Fitting a nanobody to an ArsR-type domain

This site poses a mixed chemical problem. Its strands alternate greasy side chains with charged and polar ones, and its helices and loops add acids and amides. A binder must cover the hydrocarbon without stranding polar groups that give up water. The target is an HTH arsR-type domain-containing protein from Gammaproteobacteria, possibly one domain of it.

Target sequence: MDSIESAKVLKELGHPERLRVFQELSDVGLEGITVGELRDRLKLNGSTLSNYLSNLVAVNLVVQVREGKSIRCTANYDTFDAAFDYIRRNCGKCPATY

Starting nanobody: EVQLVESGGGLVQAGGFLRLSCELRGSTSSTNNIAWFRQAPGKEREFVAGMFAGTRYAEFVKGRFTISRDNAKSTVYLQMSSLKPEDTAIYFCARFTGIVTLDDASDYDYWGRGTQVTVSS

Folding the sequences together gives this model.
Amino acid sequence: MDSIESAKVLKELGHPERLRVFQELSDVGLEGITVGELRDRLKLNGSTLSNYLSNLVAVNLVVQVREGKSIRCTANYDTFDAAFDYIRRNCGKCPATY
Amino acid sequence: EVQLVESGGGLVQAGGFLRLSCELRGSTSSTNNIAWFRQAPGKEREFVAGMFAGTRYAEFVKGRFTISRDNAKSTVYLQMSSLKPEDTAIYFCARFTGIVTLDDASDYDYWGRGTQVTVSS
């Protein structure tokens, strides 16, 4: 991942509600959760959640899989890790264990 | 922008094993959203295994194949064991963005050229 890709990922996470969406997906784990269930947990209206998910999908922070009439969302930990690893590698004083 | 390069195919006897590699090249090297498909002569491409946020396998795999990755090498692997003559096909890696139906080849945006696997009896 280069600086341009990392910046796009960080930009999308730099929004409080999109960060909240990503954190909820991360807490759910690799099984993921449907858009409808995610909407209910976060108490967001459908159009607002759809916009947030679209932004997160565009930078590969979220993966969406169609299951009949439902869409299942999962957090993409590899994209998240790659963006923060880019920052860590370019940090001369970052702790080695993080 | 994105290139997918398969390797590792070849001729093997039934019961044998092969490891296929899919190297990702281009502006992004993320190994997410990668799947293996296969196409036997006269048939449509069919889903084999996928690396999404977790792993998914077609039912015909039945534990014989394992998908894995090495992010340092930007490579996705398909470890194939207990090979059967019906596994003979061209194996492709493919990448998607956005929404996917896992076994719908038309939802995948980028494809490699494929690598031939031939299993003799």
């Amino acid at each position: 991942m280069d600086s341009i890709e990392s910046a796009k990922v960080l930009k999308e996470l730099g929004h409080p509600e999109r960060l909240r969406v990503f954190q909820e997906l991360s807490d759910v784990g690799l099984e993921g959760i449907t858009v409808g269930e995610l909407r209910d947990r976060l108490k967001l209206n459908g159009s607002t959640l759809s916009n947030y998910l679209s932004n997160l999908v565009a930078v590969n922070l979220v993966v969406q899989v169609r299951e009949g009439k439902s869409i299942r969302c999962t957090a993409n930990y590899d994209t998240f890790d790659a963006a923060f690893d880019y920052i860590r590698r370019n940090c001369g004083k970052c702790p080695a264990t993080y | 922008e994105v290139q997918l390069v398969e390797s590792g195919g070849g001729l093997v006897q039934a019961g044998g094993f092969l490891r296929l590699s899919c190297e990702l090249r281009g502006s992004t090297s993320s190994t997410n959203n990668i799947a293996w498909f296969r196409q036997a002569p006269g048939k449509e491409r069919e889903f084999v295994a996928g690396m999404f946020a977790g792993t998914r396998y077609a039912e015909f795999v039945k534990g014989r194949f394992t998908i894995s990755r090495d992010n340092a090498k930007s490579t996705v692997y398909l470890q194939m064991s207990s090979l059967k003559p019906e596994d003979t096909a061209i194996y492709f890696c493919a990448r998607f963005t956005g929404i996917v139906t896992l076994d719908d080849a038309s939802d995948y945006d980028y494809w490699g050229r494929g690598t031939q696997v031939t299993v003799s009896s």

All structures and shifts in binding here are computed, and none has been checked by measurement. Numbering is sequential along each chain, and residues belong to the binder unless marked as the target's. Each variant is compared with the working design, the best so far.

1. Problem: Should F52->Y in CDR2 be considered a gain-of-binding variant? Solution: Yes, it is predicted to gain binding and becomes the working design. F52 only grazes target V63, whereas Y52 packs against target V65, perhaps helped by its longer reach. S30 and framework N71 gain hydrogen bonds to target N76 and D78 respectively, although N32 stops packing on that pair.

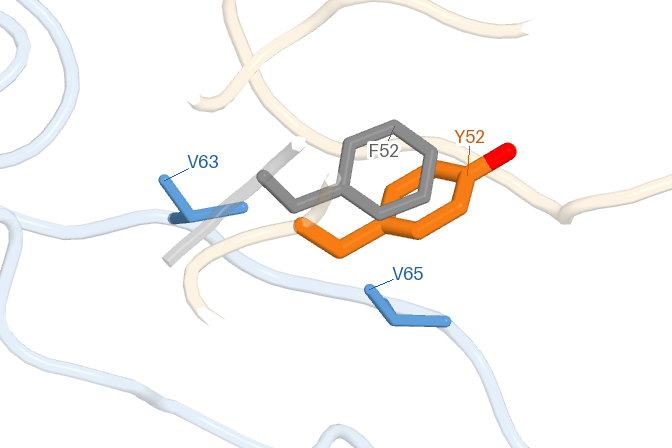
F52->Y beside target V63 and V65, with the old side chain gray, the new one orange and target residues blue. The close-ups each come from a single predicted structure, whose polar contacts are dashed; the text goes by what most predictions agree on, which may be fewer bonds.

2. Problem: Do S30->Y and N33->D in CDR1 cost us anything in binding? Solution: Yes, predicted binding falls sharply. S30 hydrogen-bonds to target N76 and D78, while N33 brushes target N60. The variant has no reliable pose, so crowding by tyrosine and repulsion from added acid are only possible explanations.

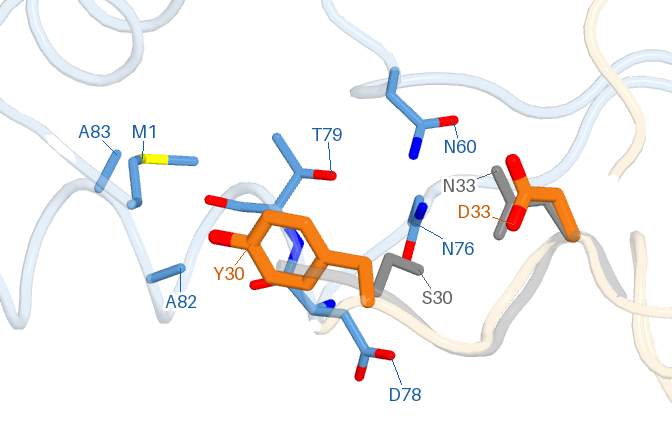
S30->Y and N33->D overlaid on the working design's pose, near target N60, N76 and D78.

3. Problem: Can you tell whether S27->T in CDR1 with Y52->Q in CDR2 damages the interface? Solution: Yes, modelled binding suffers. In the working design, S27 hydrogen-bonds to target E5 and Y52 rests on target V65. Glutamine offers valine less nonpolar surface, but with an uncertain pose neither change can be singled out.

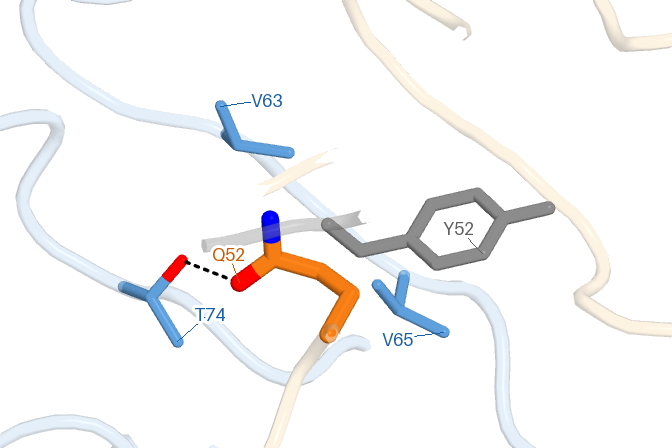
Y52->Q with target V63, V65 and T74.

4. Problem: Is binding better after S27->A and N33->H in CDR1, or not? Solution: It is predicted to be worse. Alanine lacks the hydroxyl that bonds to target E5. H33 packs on target V63 and G98 gains a backbone bond to target Q64, but the S30 bond to target N76 and the N71 bond to target D78 disappear. The polar losses may outweigh the gains.

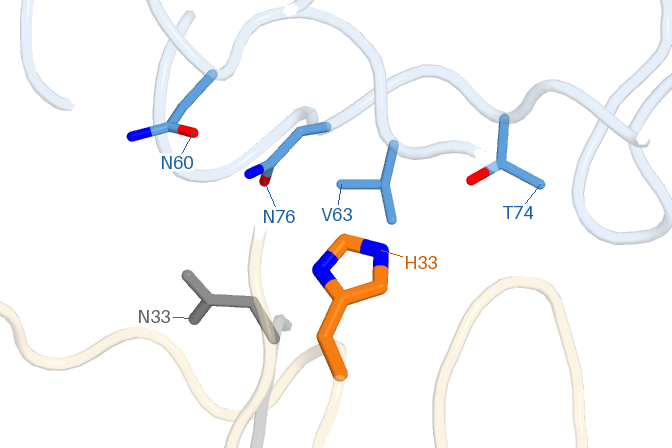
N33->H with target N60, V63, T74 and N76.

5. Problem: Does R56->P in CDR2 count as a gain-of-binding variant? Solution: No, it loses predicted binding. R56 forms a salt bridge with target E67, which uncharged proline cannot replace. The S30 bond to target N76 and the N71 bond to target D78 also go, suggesting that the effect spreads beyond one charge pair.

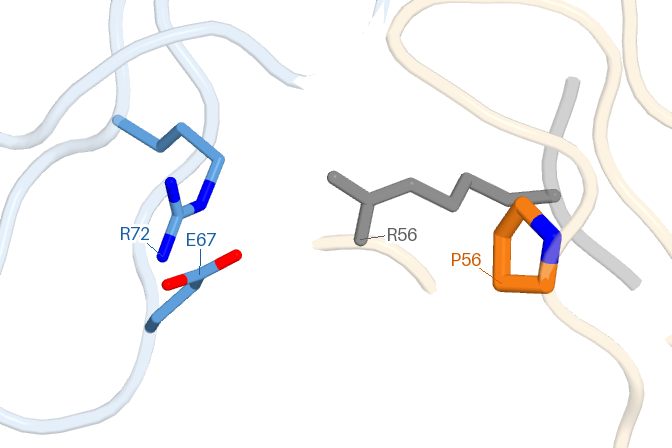
R56->P with target E67 and R72.

6. Problem: Is there a binding cost to S30->A, R56->G and I99->N, one in each CDR? Solution: Yes, the computed loss is large, and the pose is unresolved. The changes remove the hydroxyl serving target N76 and D78, the charge paired with target E67, and the hydrocarbon lying against target Q64, R66 and I71. Any of these could contribute.

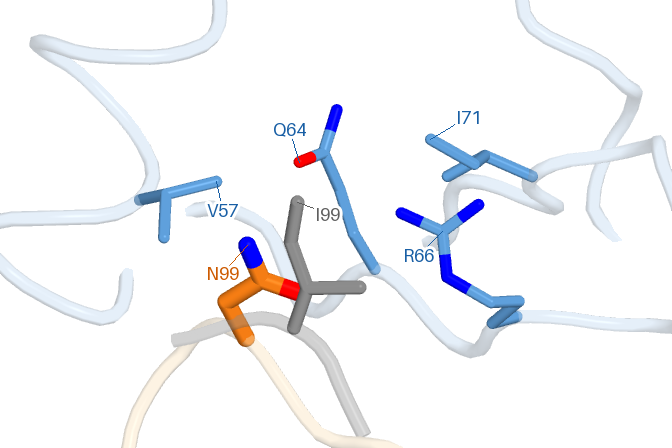
I99->N with target V57, Q64, R66 and I71.

7. Problem: Do S27->D and N32->E in CDR1, with F96->V in CDR3, damage the interface? Solution: Yes, binding is expected to suffer badly, and no dependable pose emerges. S27 and N32 normally hydrogen-bond to target E5 and N76, and F96 covers target V63. The new acids may be repelled by target E5 and D78, while valine offers less cover than the ring.

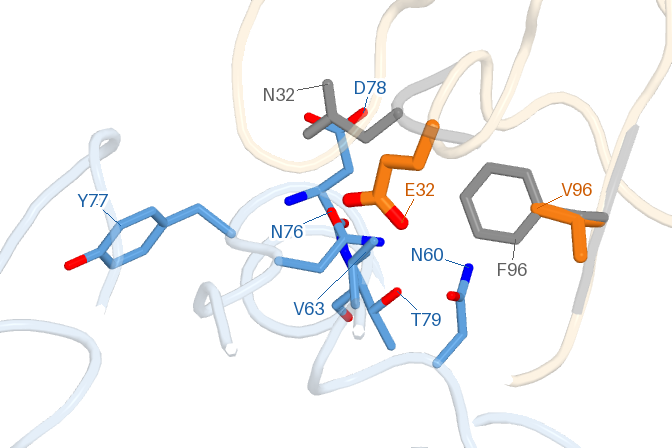
N32->E and F96->V overlaid on the working design's pose, near target V63, N76 and D78.

8. Problem: Is binding better after Y52->H in CDR2? Solution: No, it is modelled as worse. H52 keeps no steady contact where tyrosine packs on target V65, although N32 regains packing on target N76. The smaller, more polar ring seems a poorer partner for valine.

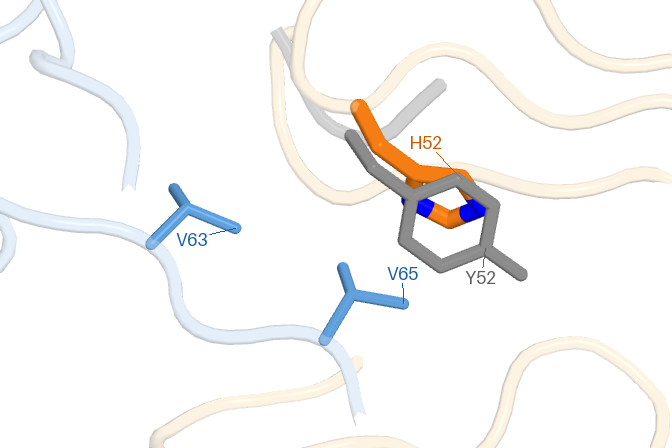
Y52->H with target V63 and V65.

9. Problem: Should N32->G, Y52->M and G98->I, one in each CDR, be considered a gain-of-binding variant? Solution: No, predicted binding drops steeply, with no trustworthy pose. The changes remove the amide bonded to target N76 and the ring on target V65. They also add bulk where G98 skims target V57 and Q64, possibly crowding the loop.

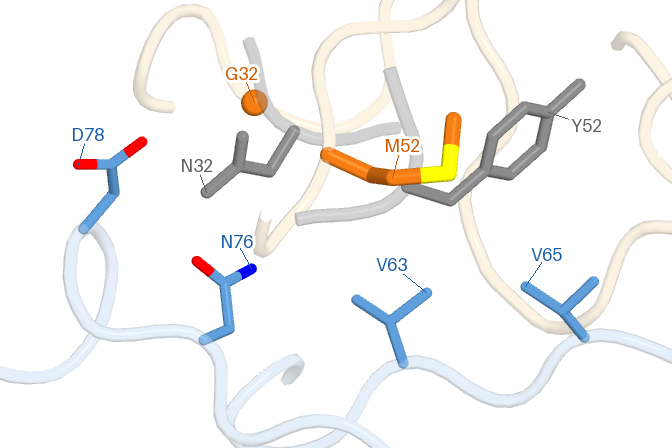
Y52->M and N32->G with target V63, V65, N76 and D78.

10. Problem: Does N33->D alone, in CDR1, cost us anything? Solution: Yes, a great deal of predicted binding, and the variant cannot be placed with confidence. N33's light touch on target N60 does not explain so large a loss. Aspartate is similar in size, which points to its charge or the missing amide donor. This change could by itself account for variant 2.

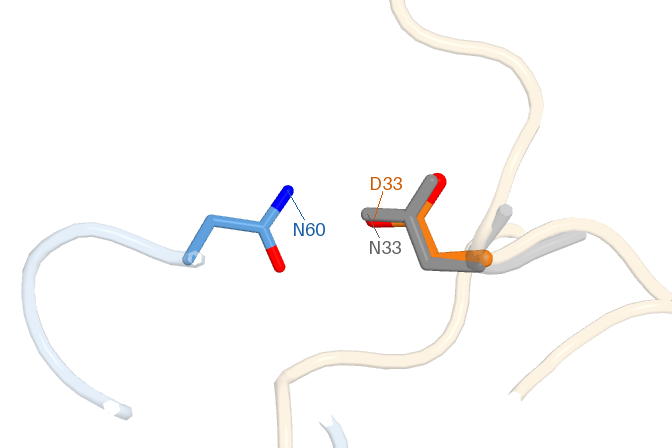
N33->D overlaid on the working design's pose, beside target N60.

11. Problem: Would L102->W in CDR3 damage the interface? Solution: Yes, computed binding suffers. Leucine packs against target V65, whereas tryptophan only skims target V65 and R66. The broad, rigid ring probably cannot settle where the branched chain does.

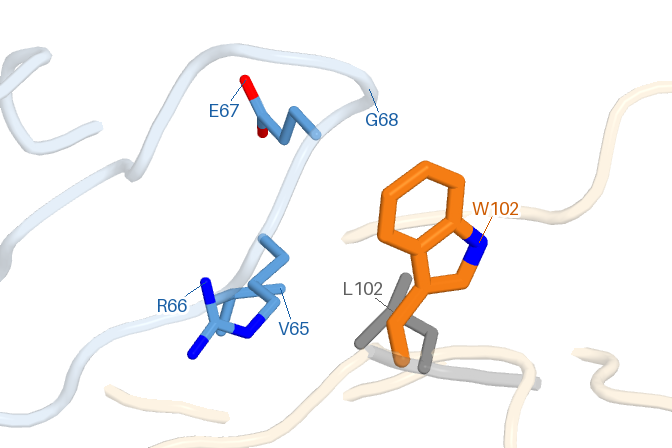
L102->W with target V65, R66, E67 and G68.

12. Problem: Is binding better after I99->T in CDR3, or not? Solution: The prediction is worse. T99 still packs on target Q64 and R66 and hydrogen-bonds to the former, but leaves target I71. N33 gains packing on target V63, and G98 a backbone bond to target Q64. However, S30 loses its bond to target N76, and both the N71 bond and the framework R69 salt bridge to target D78 vanish. A local polar gain may come at a distant price.

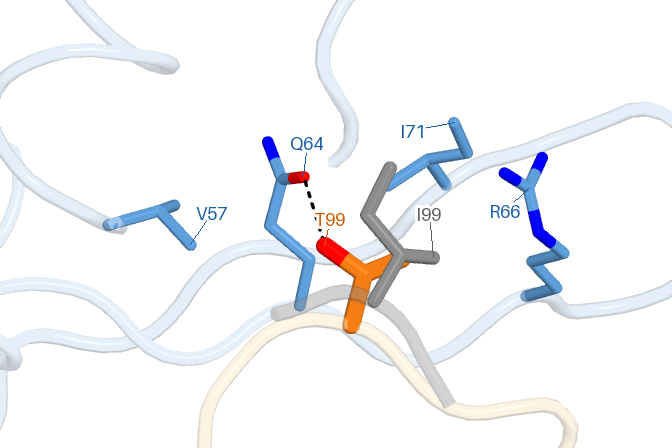
I99->T with target V57, Q64, R66 and I71.

13. Problem: Do N33->F in CDR1 and V100->G in CDR3 make a gain-of-binding variant? Solution: No, modelled binding declines. G100 keeps the backbone bonds to target Q64 and R66 but has no side chain for target V65, while F33 packs on target V63 and N76. The pose shifts: F96 reaches target V65, G98 bonds to target Q64 and N32 to target D78. Meanwhile S30 and N32 lose their bonds to target N76, and A53 leaves target T74. Backbone pairing alone seems insufficient to hold the arrangement.

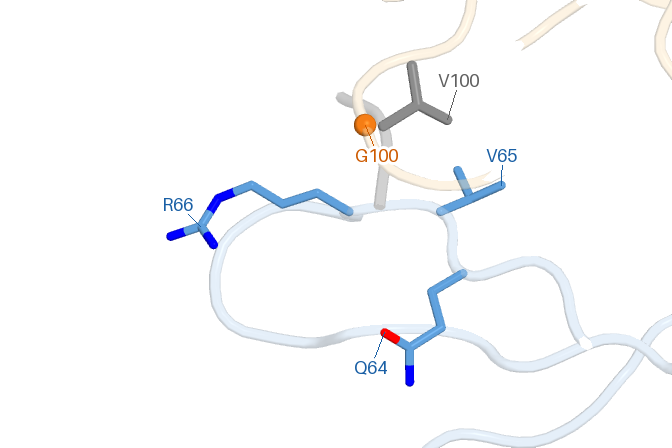
V100->G with target Q64, V65 and R66.

14. Problem: Do I99->R, V100->R and T101->W in CDR3 cost us any binding? Solution: Yes, the predicted cost is heavy, and the pose is in doubt. I99 and V100 pack along target Q64 to R66, and T101 grazes target R66. Three bulky replacements may obstruct strand pairing, and two bring positive charge toward that arginine.

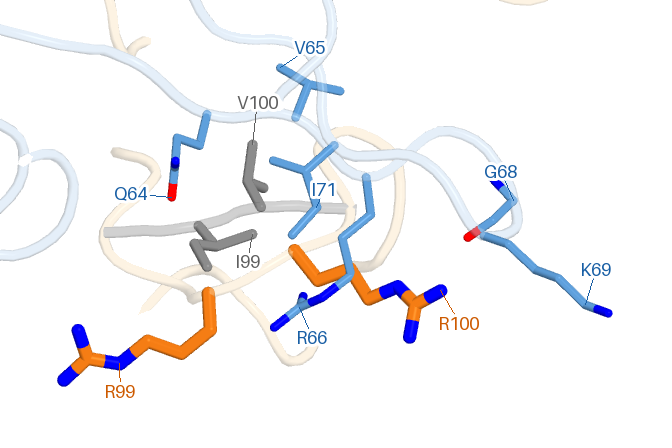
V100->R and I99->R overlaid on the working design's pose, near target Q64, V65, R66 and I71.

15. Problem: Do T28->I and S29->F in CDR1, with T55->P in CDR2, damage the interface? Solution: No, binding is predicted to benefit, and all three enter the working design. S29 only brushes the target, whereas F29 packs on target M1 and A82. Positions 28 and 55 make no steady contact before or after. N32 also gains packing on target N76, and A53 on target V63. Covering nonpolar surface with the ring is a plausible cause, though no variant isolates it.

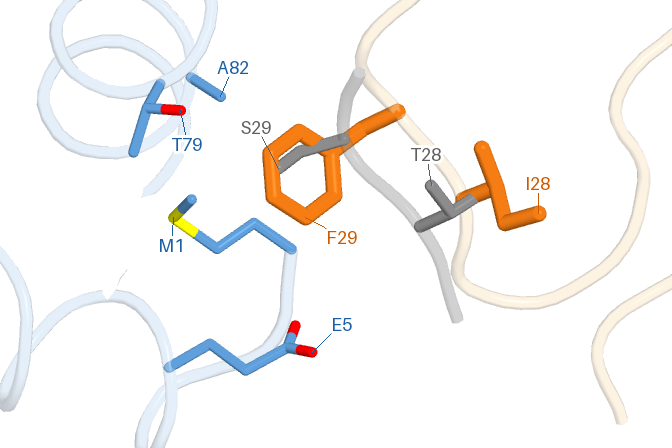
S29->F and T28->I with target M1, E5, T79 and A82.

16. Problem: Is binding better after S30->T in CDR1 and Y52->R in CDR2? Solution: No, it is computed to be far worse, without a credible pose. Threonine keeps a hydroxyl but adds a methyl where S30 bonds to target N76. Arginine puts charge where tyrosine meets target V65. Either could be responsible.

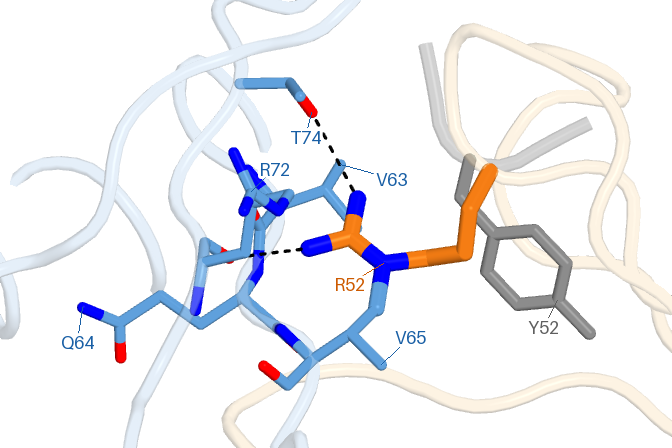
Y52->R with target V63, V65, R72 and T74.

17. Problem: Should I34->T in CDR1 with I99->V in CDR3 be considered a gain-of-binding variant? Solution: Yes, it gains predicted binding, and both changes are kept. Position 34 has no steady target contact either way. V99 still packs on target Q64 and R66 but leaves target I71, and N32 adds a hydrogen bond to target D78. Threonine at 99 also leaves target I71, so that contact seems dispensable and polarity may matter more. The two changes' contributions cannot be separated.

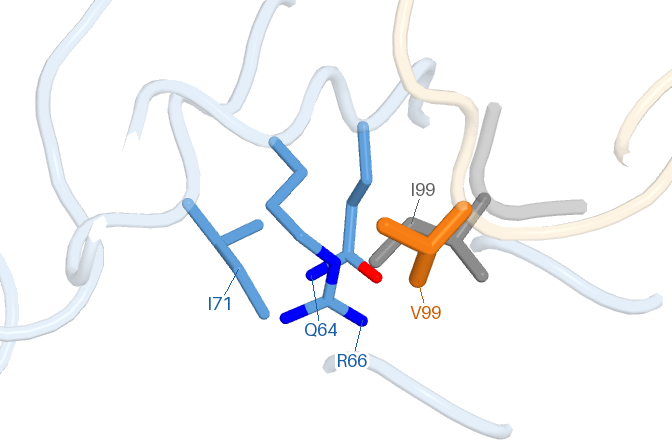
I99->V with target Q64, R66 and I71.

Variant 17 is the best overall, carrying T28->I, S29->F, I34->T, F52->Y, T55->P and I99->V. Its predicted binding is far better than the start's, with moderate confidence in the interface.

Final nanobody: EVQLVESGGGLVQAGGFLRLSCELRGSIFSTNNTAWFRQAPGKEREFVAGMYAGPRYAEFVKGRFTISRDNAKSTVYLQMSSLKPEDTAIYFCARFTGVVTLDDASDYDYWGRGTQVTVSS

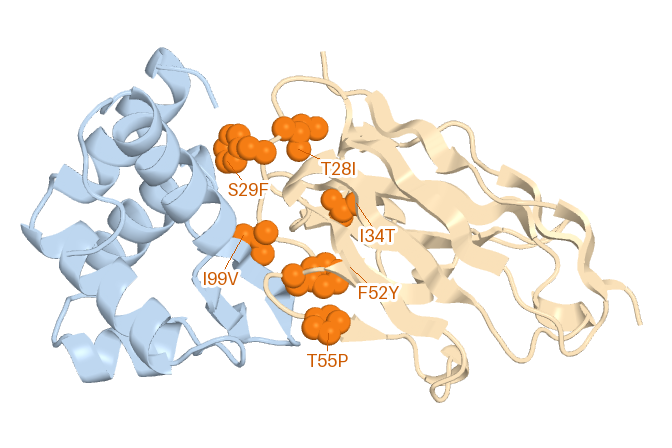
The final complex, with the target pale blue, the binder pale orange and side chains that differ from the start as orange spheres.

What does this target want? Along its strand, the predictions favor backbone pairing from V100 to target Q64 and R66, backed by compact nonpolar side chains at 99, 100 and 102. Target V63 takes cover from F96 and A53, and target V65 from V100, L102 and Y52, where tyrosine does better than phenylalanine or histidine.

Around target N60, N76 and D78, they favor small neutral hydrogen-bonders at 30, 32, 33 and 71. Positive charge belongs at R56 and R69, opposite target E67 and D78. An aromatic at 29 appears to suit target M1, T79 and A82.

The predictions disfavor aspartate at 33, proline at 56, threonine at 99 and tryptophan at 102. Less certainly, since the changes come in groups, they argue against other new acids in CDR1, replacing S30, and bulky positive residues in CDR3.